Mutations in a nanobody designed against 4-oxalocrotonate tautomerase

The starting design is a 125-residue nanobody (VHH) modelled against two helices of 4-oxalocrotonate tautomerase from Planctomyces sp. SH-PL62. All structures and binding effects described here are computed, and none has been measured.

Target sequence: MPMYTIVIQSGSVDETAKASLAAEITALHVELSAVPKDWVHVVFQEYAPGSGFNAGEAGPLVALTAAIRSGRSADYKHRLLTSLWTLVKGATGALDEQIVVGLQEVGPGQAMEMGRVMPEVDSNVS

Starting nanobody: QVQLQESGGGLVQAGGSLRLSCAASGRTFSILAMGWFRKAPGKEREFVAAIRWYSGSTYYADSVKGRFAFSRDNAKNTVYLQMNSLKPEDTAVYYCVAAGNLKIKGMRESDADYWGQGTQVTVSS

The predicted pose of the binder on its target:
Amino acid sequence: MPMYTIVIQSGSVDETAKASLAAEITALHVELSAVPKDWVHVVFQEYAPGSGFNAGEAGPLVALTAAIRSGRSADYKHRLLTSLWTLVKGATGALDEQIVVGLQEVGPGQAMEMGRVMPEVDSNVS
Amino acid sequence: QVQLQESGGGLVQAGGSLRLSCAASGRTFSILAMGWFRKAPGKEREFVAAIRWYSGSTYYADSVKGRFAFSRDNAKNTVYLQMNSLKPEDTAVYYCVAAGNLKIKGMRESDADYWGQGTQVTVSS
């Protein structure tokens, strides 16, 4: 962990843009969190045109969810949210009403990676 | 708003080196890429180099590859352009730019959202 899931309309970004966004998210996370790069996962989940709705109207949207281990400060989470918003907006060109960025905190003992159940984050990085 | 302040320009003999700096201030969290353009007398403004803010991925114009090195200090919101093996044709006003997008390969003037005032680099033969 972290695990980034990006739900986006098929065809709105090309393969180069996906790779660039994934690289920038990875580097941002390492910089803010001081965790190994190898722990960062990013996946794109594309949906067909016509399956996205904003305010009840058909149109493209981008939804990024970051699953992170619990224990980070409010300041850290605010900085991560605002930085992720800027990255998604800059990479996709989506309008503010077409973007959602959210955090999901995962408590100690509720994630398993590399064959081990994971603890809470180290408090000296908050 | 983002404000960009260039420094490090000057006069240097061909074969010499200069290091340009660009300090960003203001709403710097909106920066996703930074770059340099240059304007020589009688020529169109041209792209020199760009860097992605977080990953540090760089892209250089063919005319400067191998001679210029672009880097950033994220703690100081500052980027540096190390210019080595300078030639008279490198003489130009160098502009620092910042963008709220990830375009570094093929960056155009219209992709840059913020521009510095420019710093003069003069390479004498």

Residues are numbered sequentially along each chain, not by an antibody scheme. The nanobody's CDR2 lies along one helix: R52 hydrogen-bonds to target S20, Y54 and S55 hydrogen-bond to target E24, and Y54 also rests against target A27, L28 and L87. In CDR1, L32 meets target T86, L87 and G90 on the other helix. In CDR3, L102 spans target E24 and A91, while framework residue N74 hydrogen-bonds to target E31. Every mutation is in the nanobody, and each trial is compared with the baseline, the best design up to that point.

Trial 1. L32V + W53Y + G100Q lowers predicted affinity sharply, and the variant has no reliable binding pose. Valine is shorter than leucine and may not reach the target patch of T86, L87 and G90. W53 and G100 only graze target E24 and G90, respectively, but the three effects cannot be separated.

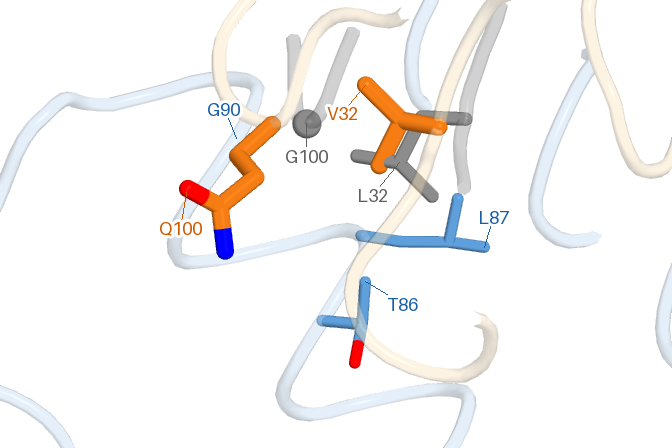
L32V and G100Q near target T86, L87 and G90, with old side chains in gray, new ones in orange and target residues in blue. Throughout, dashed lines are the polar contacts of just the one model drawn; a bond that most other predictions lack is treated as absent in the text.

Trial 2. L32F + Y54N + G100P is expected to be a much weaker binder, with an uncertain placement. Both baseline residues that contact target L87 are replaced, L32 by a bulkier ring and Y54 by a small polar group. Proline also restricts the CDR3 backbone. Any of these could contribute.

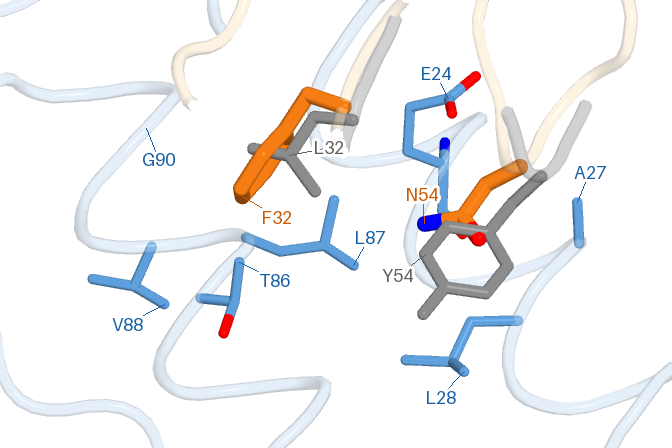
Y54N and L32F laid onto the baseline pose, with target E24, A27, L28, T86, L87 and G90.

Trial 3. With Y54N alone, the modelled interaction gets much weaker and again no dependable pose emerges. Tyrosine covers the nonpolar target residues A27, L28 and L87, which the short amide of asparagine is probably unable to do. This mutation is sufficient for a large loss, though that does not clear its companions in trial 2.

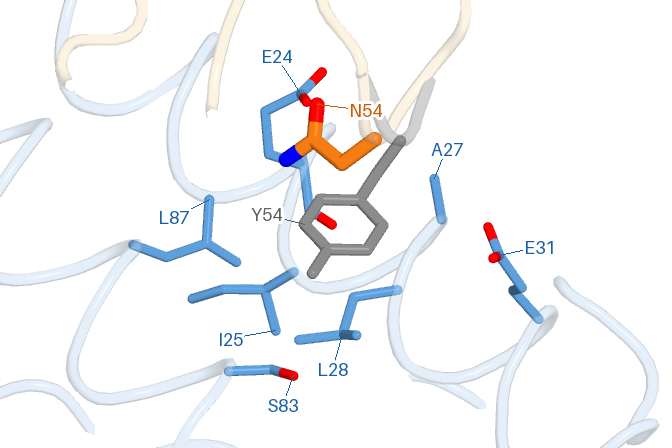
Y54N laid onto the baseline pose, with target E24, A27, L28 and L87.

Trial 4. S30L + G100N increases predicted affinity and becomes the baseline. Both positions stay peripheral, with 30 brushing target T86 and 100 brushing target G90. Elsewhere, framework K76 gains a salt bridge to target E31. A small shift in how the nanobody sits may account for the gain, which cannot be assigned to either mutation.

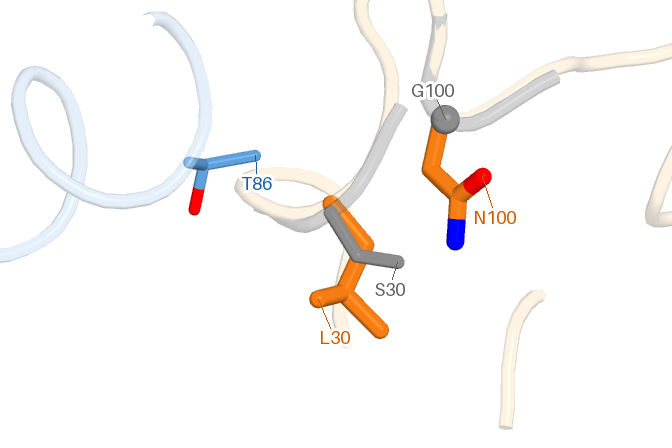
S30L and G100N, with target T86.

Trial 5. F29N gives what is expected to be a stronger binder and is carried forward. This CDR1 position makes only marginal contact with target T86, as phenylalanine or as asparagine. The aromatic ring appears dispensable, but the contacts do not explain the improvement.

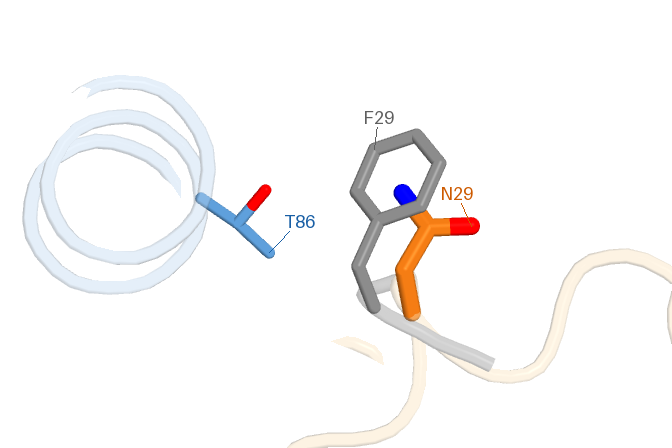
F29N, with target T86.

Trial 6. L30S + R52G decreases predicted affinity by a large margin. R52 hydrogen-bonds to target S20 and lies against S20 and E24, whereas glycine keeps only a faint contact with E24. Nanobody L102 also loses touch with target S20. Position 30 stays marginal on returning to serine, so removal of the side chain at 52 is the likelier cause, although it is not tested alone.

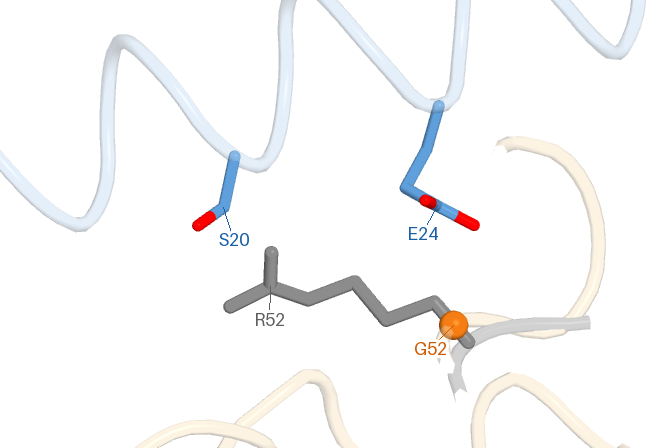
R52G, with target S20 and E24.

Trial 7. L102R makes the modelled interaction much weaker, leaving no trustworthy pose. In the baseline, this leucine sits between the helices against target S20, L21, E24 and A91. Arginine could in principle pair with E24, but the result suggests that a long, charged side chain is poorly accommodated beside the nonpolar L21 and A91.

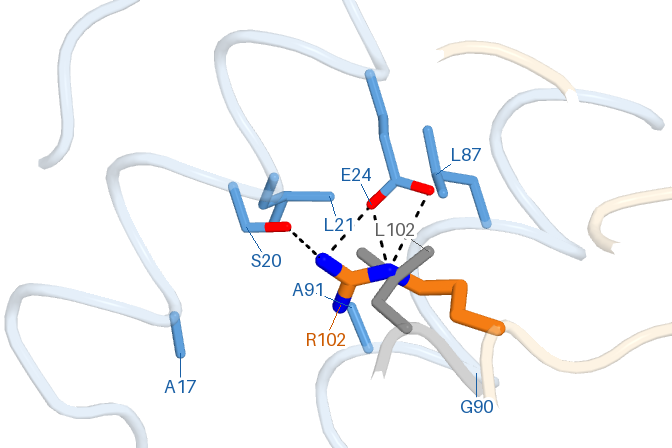
L102R, with target S20, L21, E24, L87, G90 and A91.

Trial 8. W53R raises predicted affinity and joins the baseline. Tryptophan and arginine both only skim target E24. A positive charge near this glutamate may be favorable, but no salt bridge appears, so that explanation remains an inference.

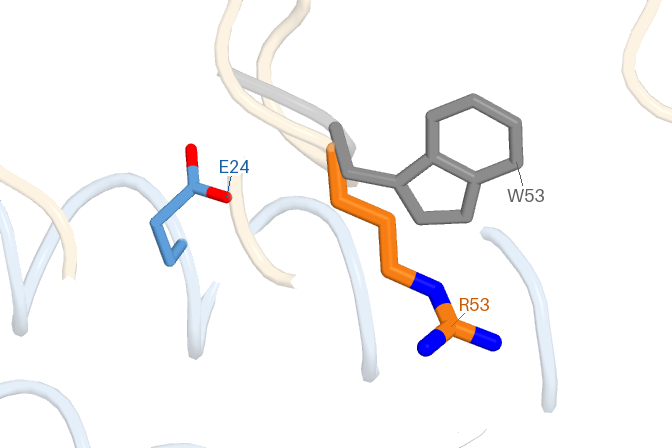
W53R, with target E24.

Trial 9. R52F + N100L + N101K strengthens the modelled interaction, and all three mutations are kept. F52 gives up arginine's hydrogen bond to target S20 and rests against S20 and E24, while positions 100 and 101 remain at the fringe near target G90. Two hydrogen bonds appear elsewhere: one involving the backbone between nanobody R53 and target E24, and one joining the backbones of nanobody L102 and target G90. The loops may be seated more closely, though no single mutation can be credited. Together with trial 6, this suggests that bulk at 52 matters more than the bond to S20.

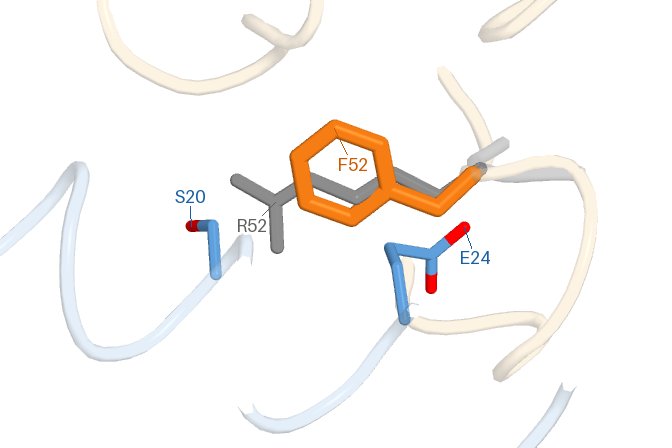
R52F, with target S20 and E24.

Trial 10. L30M + R53I is expected to bind much more weakly. Methionine retains leucine's slight contact with target T86, but I53 loses the backbone hydrogen bond to target E24 and now scarcely reaches it. Isoleucine removes the positive charge, and its branching near the backbone may alter the loop. Position 53 is thus the more plausible source of the loss, although L30M may contribute.

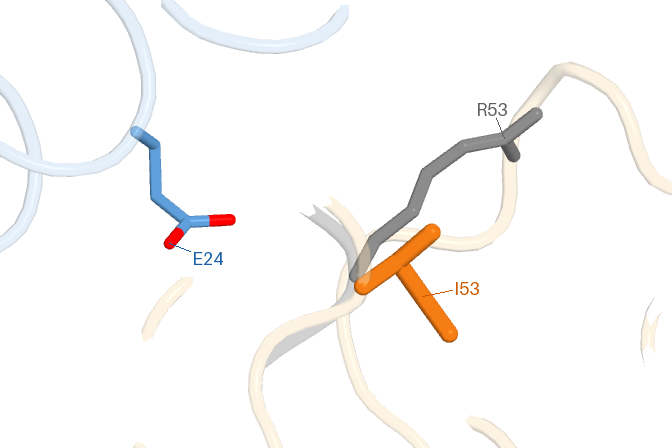
R53I, with target E24.

Trial 11. Predicted affinity drops steeply with L30I + L32G + F52S, and the nanobody cannot be placed reliably. Glycine removes the side chain that meets target T86, L87 and G90, and serine replaces the ring covering target S20 and E24. Reduced coverage of both helices probably matters more than the conservative exchange at peripheral position 30.

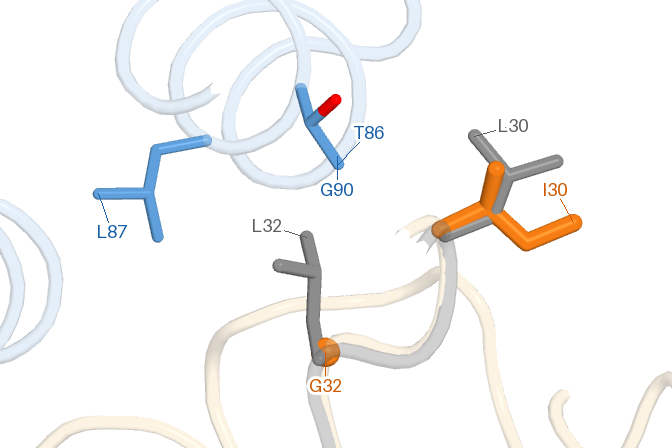
L32G and L30I laid onto the baseline pose, with target T86, L87 and G90.

Trial 12. L30Q + L32H + L102R yields a much weaker modelled interaction with no credible pose. Three leucines become polar or charged. L30 is marginal, but L32 contacts the helix carrying target L87, and baseline L102 now reaches S20, L21, E24, L87 and A91 while bonding to G90. L102R causes a large loss alone in trial 7, so little can be concluded about the other two mutations.

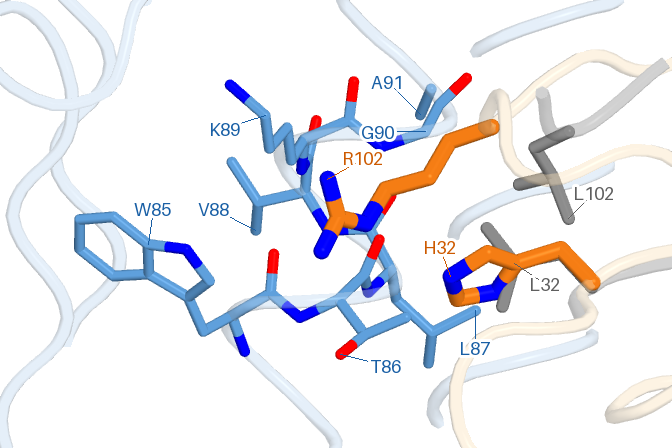
L102R and L32H laid onto the baseline pose, with target T86, L87, G90 and A91.

Trial 13. Y54S + L102F greatly decreases predicted affinity and leaves the pose unresolved. Serine is probably too small to replace the tyrosine ring over target E24, A27, L28 and L87, consistent with Y54N. Phenylalanine keeps position 102 nonpolar but may be too large for the space between the helices. Its separate effect is unknown.

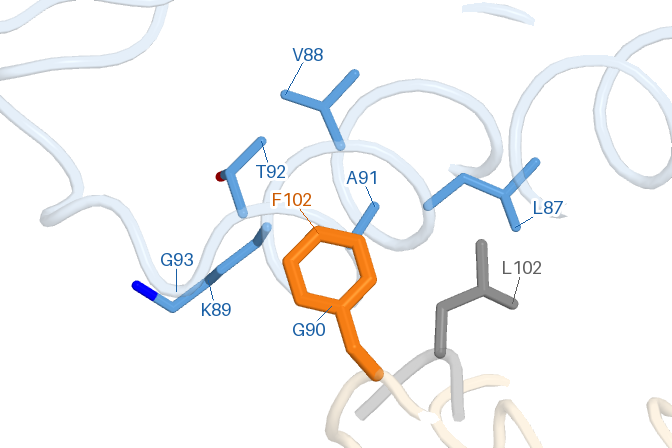
L102F laid onto the baseline pose, with target L87, G90 and A91.

Trial 14. The L100Q + L102K variant is expected to be a far weaker binder, and its placement is uncertain. L100 has little contact with target G90, whereas lysine at 102 brings a charge to the site that leucine fills beside target L21, L87 and A91. The resemblance to L102R points to position 102, without excluding an effect of L100Q.

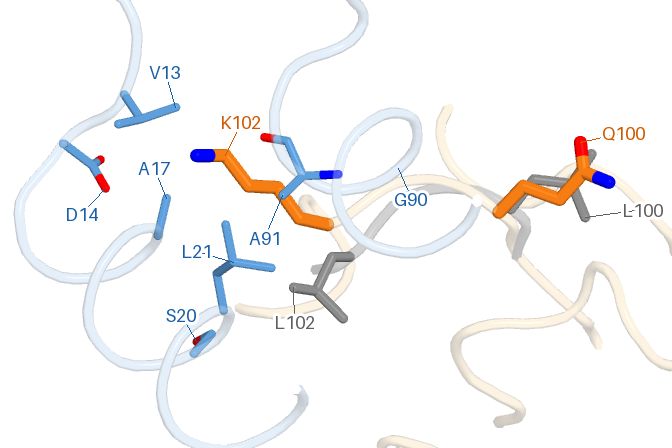
L102K and L100Q laid onto the baseline pose, with target S20, L21, G90 and A91.

Trial 15. With Y54I + L100Y + K101H, predicted affinity falls substantially and no convincing pose is found. Isoleucine is nonpolar but lacks the reach and flat face that tyrosine presents to target A27, L28 and L87. Hydrophobicity alone may therefore be insufficient at 54, although the two CDR3 mutations near target G90 could also be responsible.

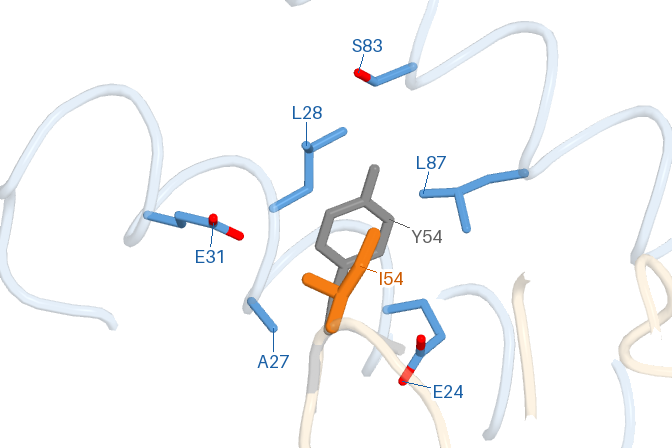
Y54I, with target E24, A27, L28 and L87.

Trial 16. L32D weakens the modelled interaction greatly, with no well-defined pose. Leucine lies against target T86, L87 and G90, an uncharged patch. Aspartate would have to shed water there with no positive partner among those residues, a likely reason for the loss.

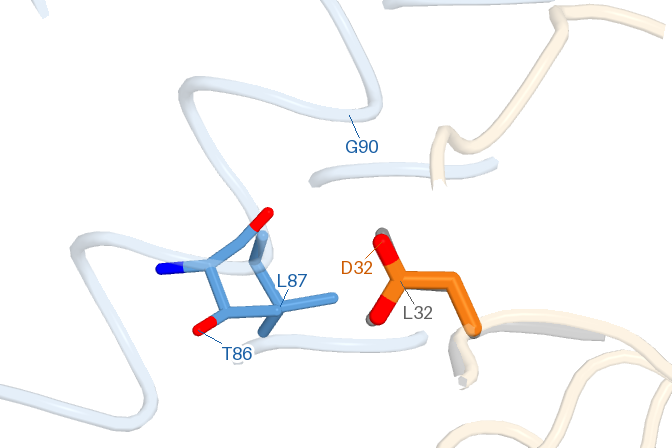
L32D laid onto the baseline pose, with target T86, L87 and G90.

Trial 17. L32Q also produces a large decrease in predicted affinity and an unreliable pose. Glutamine is neutral and fairly close to leucine in size, so charge alone cannot explain the sensitivity of this position. The target surface at T86, L87 and G90 appears to prefer a nonpolar side chain, and the earlier variants are consistent with an additional preference for leucine's shape.

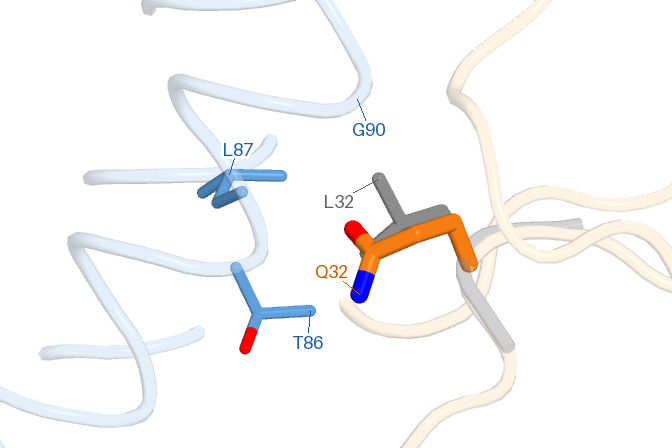
L32Q, with target T86, L87 and G90.

The best design is the baseline established in trial 9, which carries F29N + S30L + R52F + W53R + G100L + N101K relative to the start. It is expected to be a much stronger binder than the starting design, and its interface is modelled with confidence.

Final nanobody: QVQLQESGGGLVQAGGSLRLSCAASGRTNLILAMGWFRKAPGKEREFVAAIFRYSGSTYYADSVKGRFAFSRDNAKNTVYLQMNSLKPEDTAVYYCVAALKLKIKGMRESDADYWGQGTQVTVSS

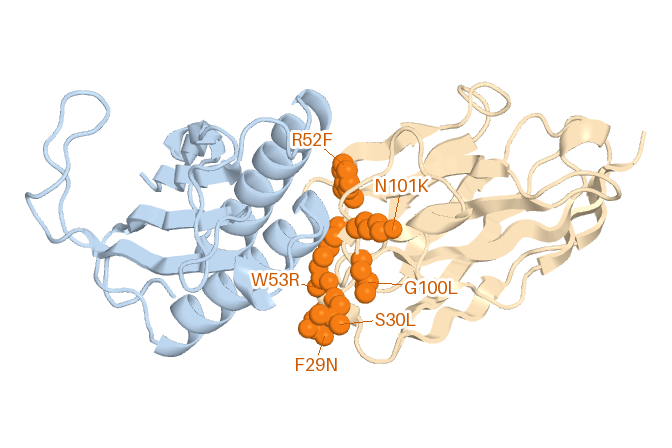
The final complex, with the target in pale blue, the nanobody in pale orange and side chains that differ from the start as orange spheres.

Against this target, the predictions favor a nonpolar core of three nanobody residues, all of which contact target L87 in the final design. Leucine at 32 covers target T86, L87 and G90. Tyrosine at 54 lies over target E24, A27, L28 and L87. Leucine at 102 sits between the helices and forms a backbone hydrogen bond with target G90. Every variant that replaces one of these has a much lower predicted affinity. The evidence is clearest against polar or charged replacements, which are tested singly, while the nonpolar alternatives occur only in combinations.

Around this core, the predictions favor a large side chain at 52 to cover target S20 and E24, with phenylalanine in the best design and glycine or serine best avoided. Arginine is preferred at 53, where it joins Y54 and S55 in hydrogen bonding to target E24, and framework K76 pairs with target E31. Positions 29, 30, 100 and 101 make little direct contact, and their side-chain preferences are less certain. The modelled gains come from changes at these edges and at 52 and 53, with L32, Y54 and L102 left in place.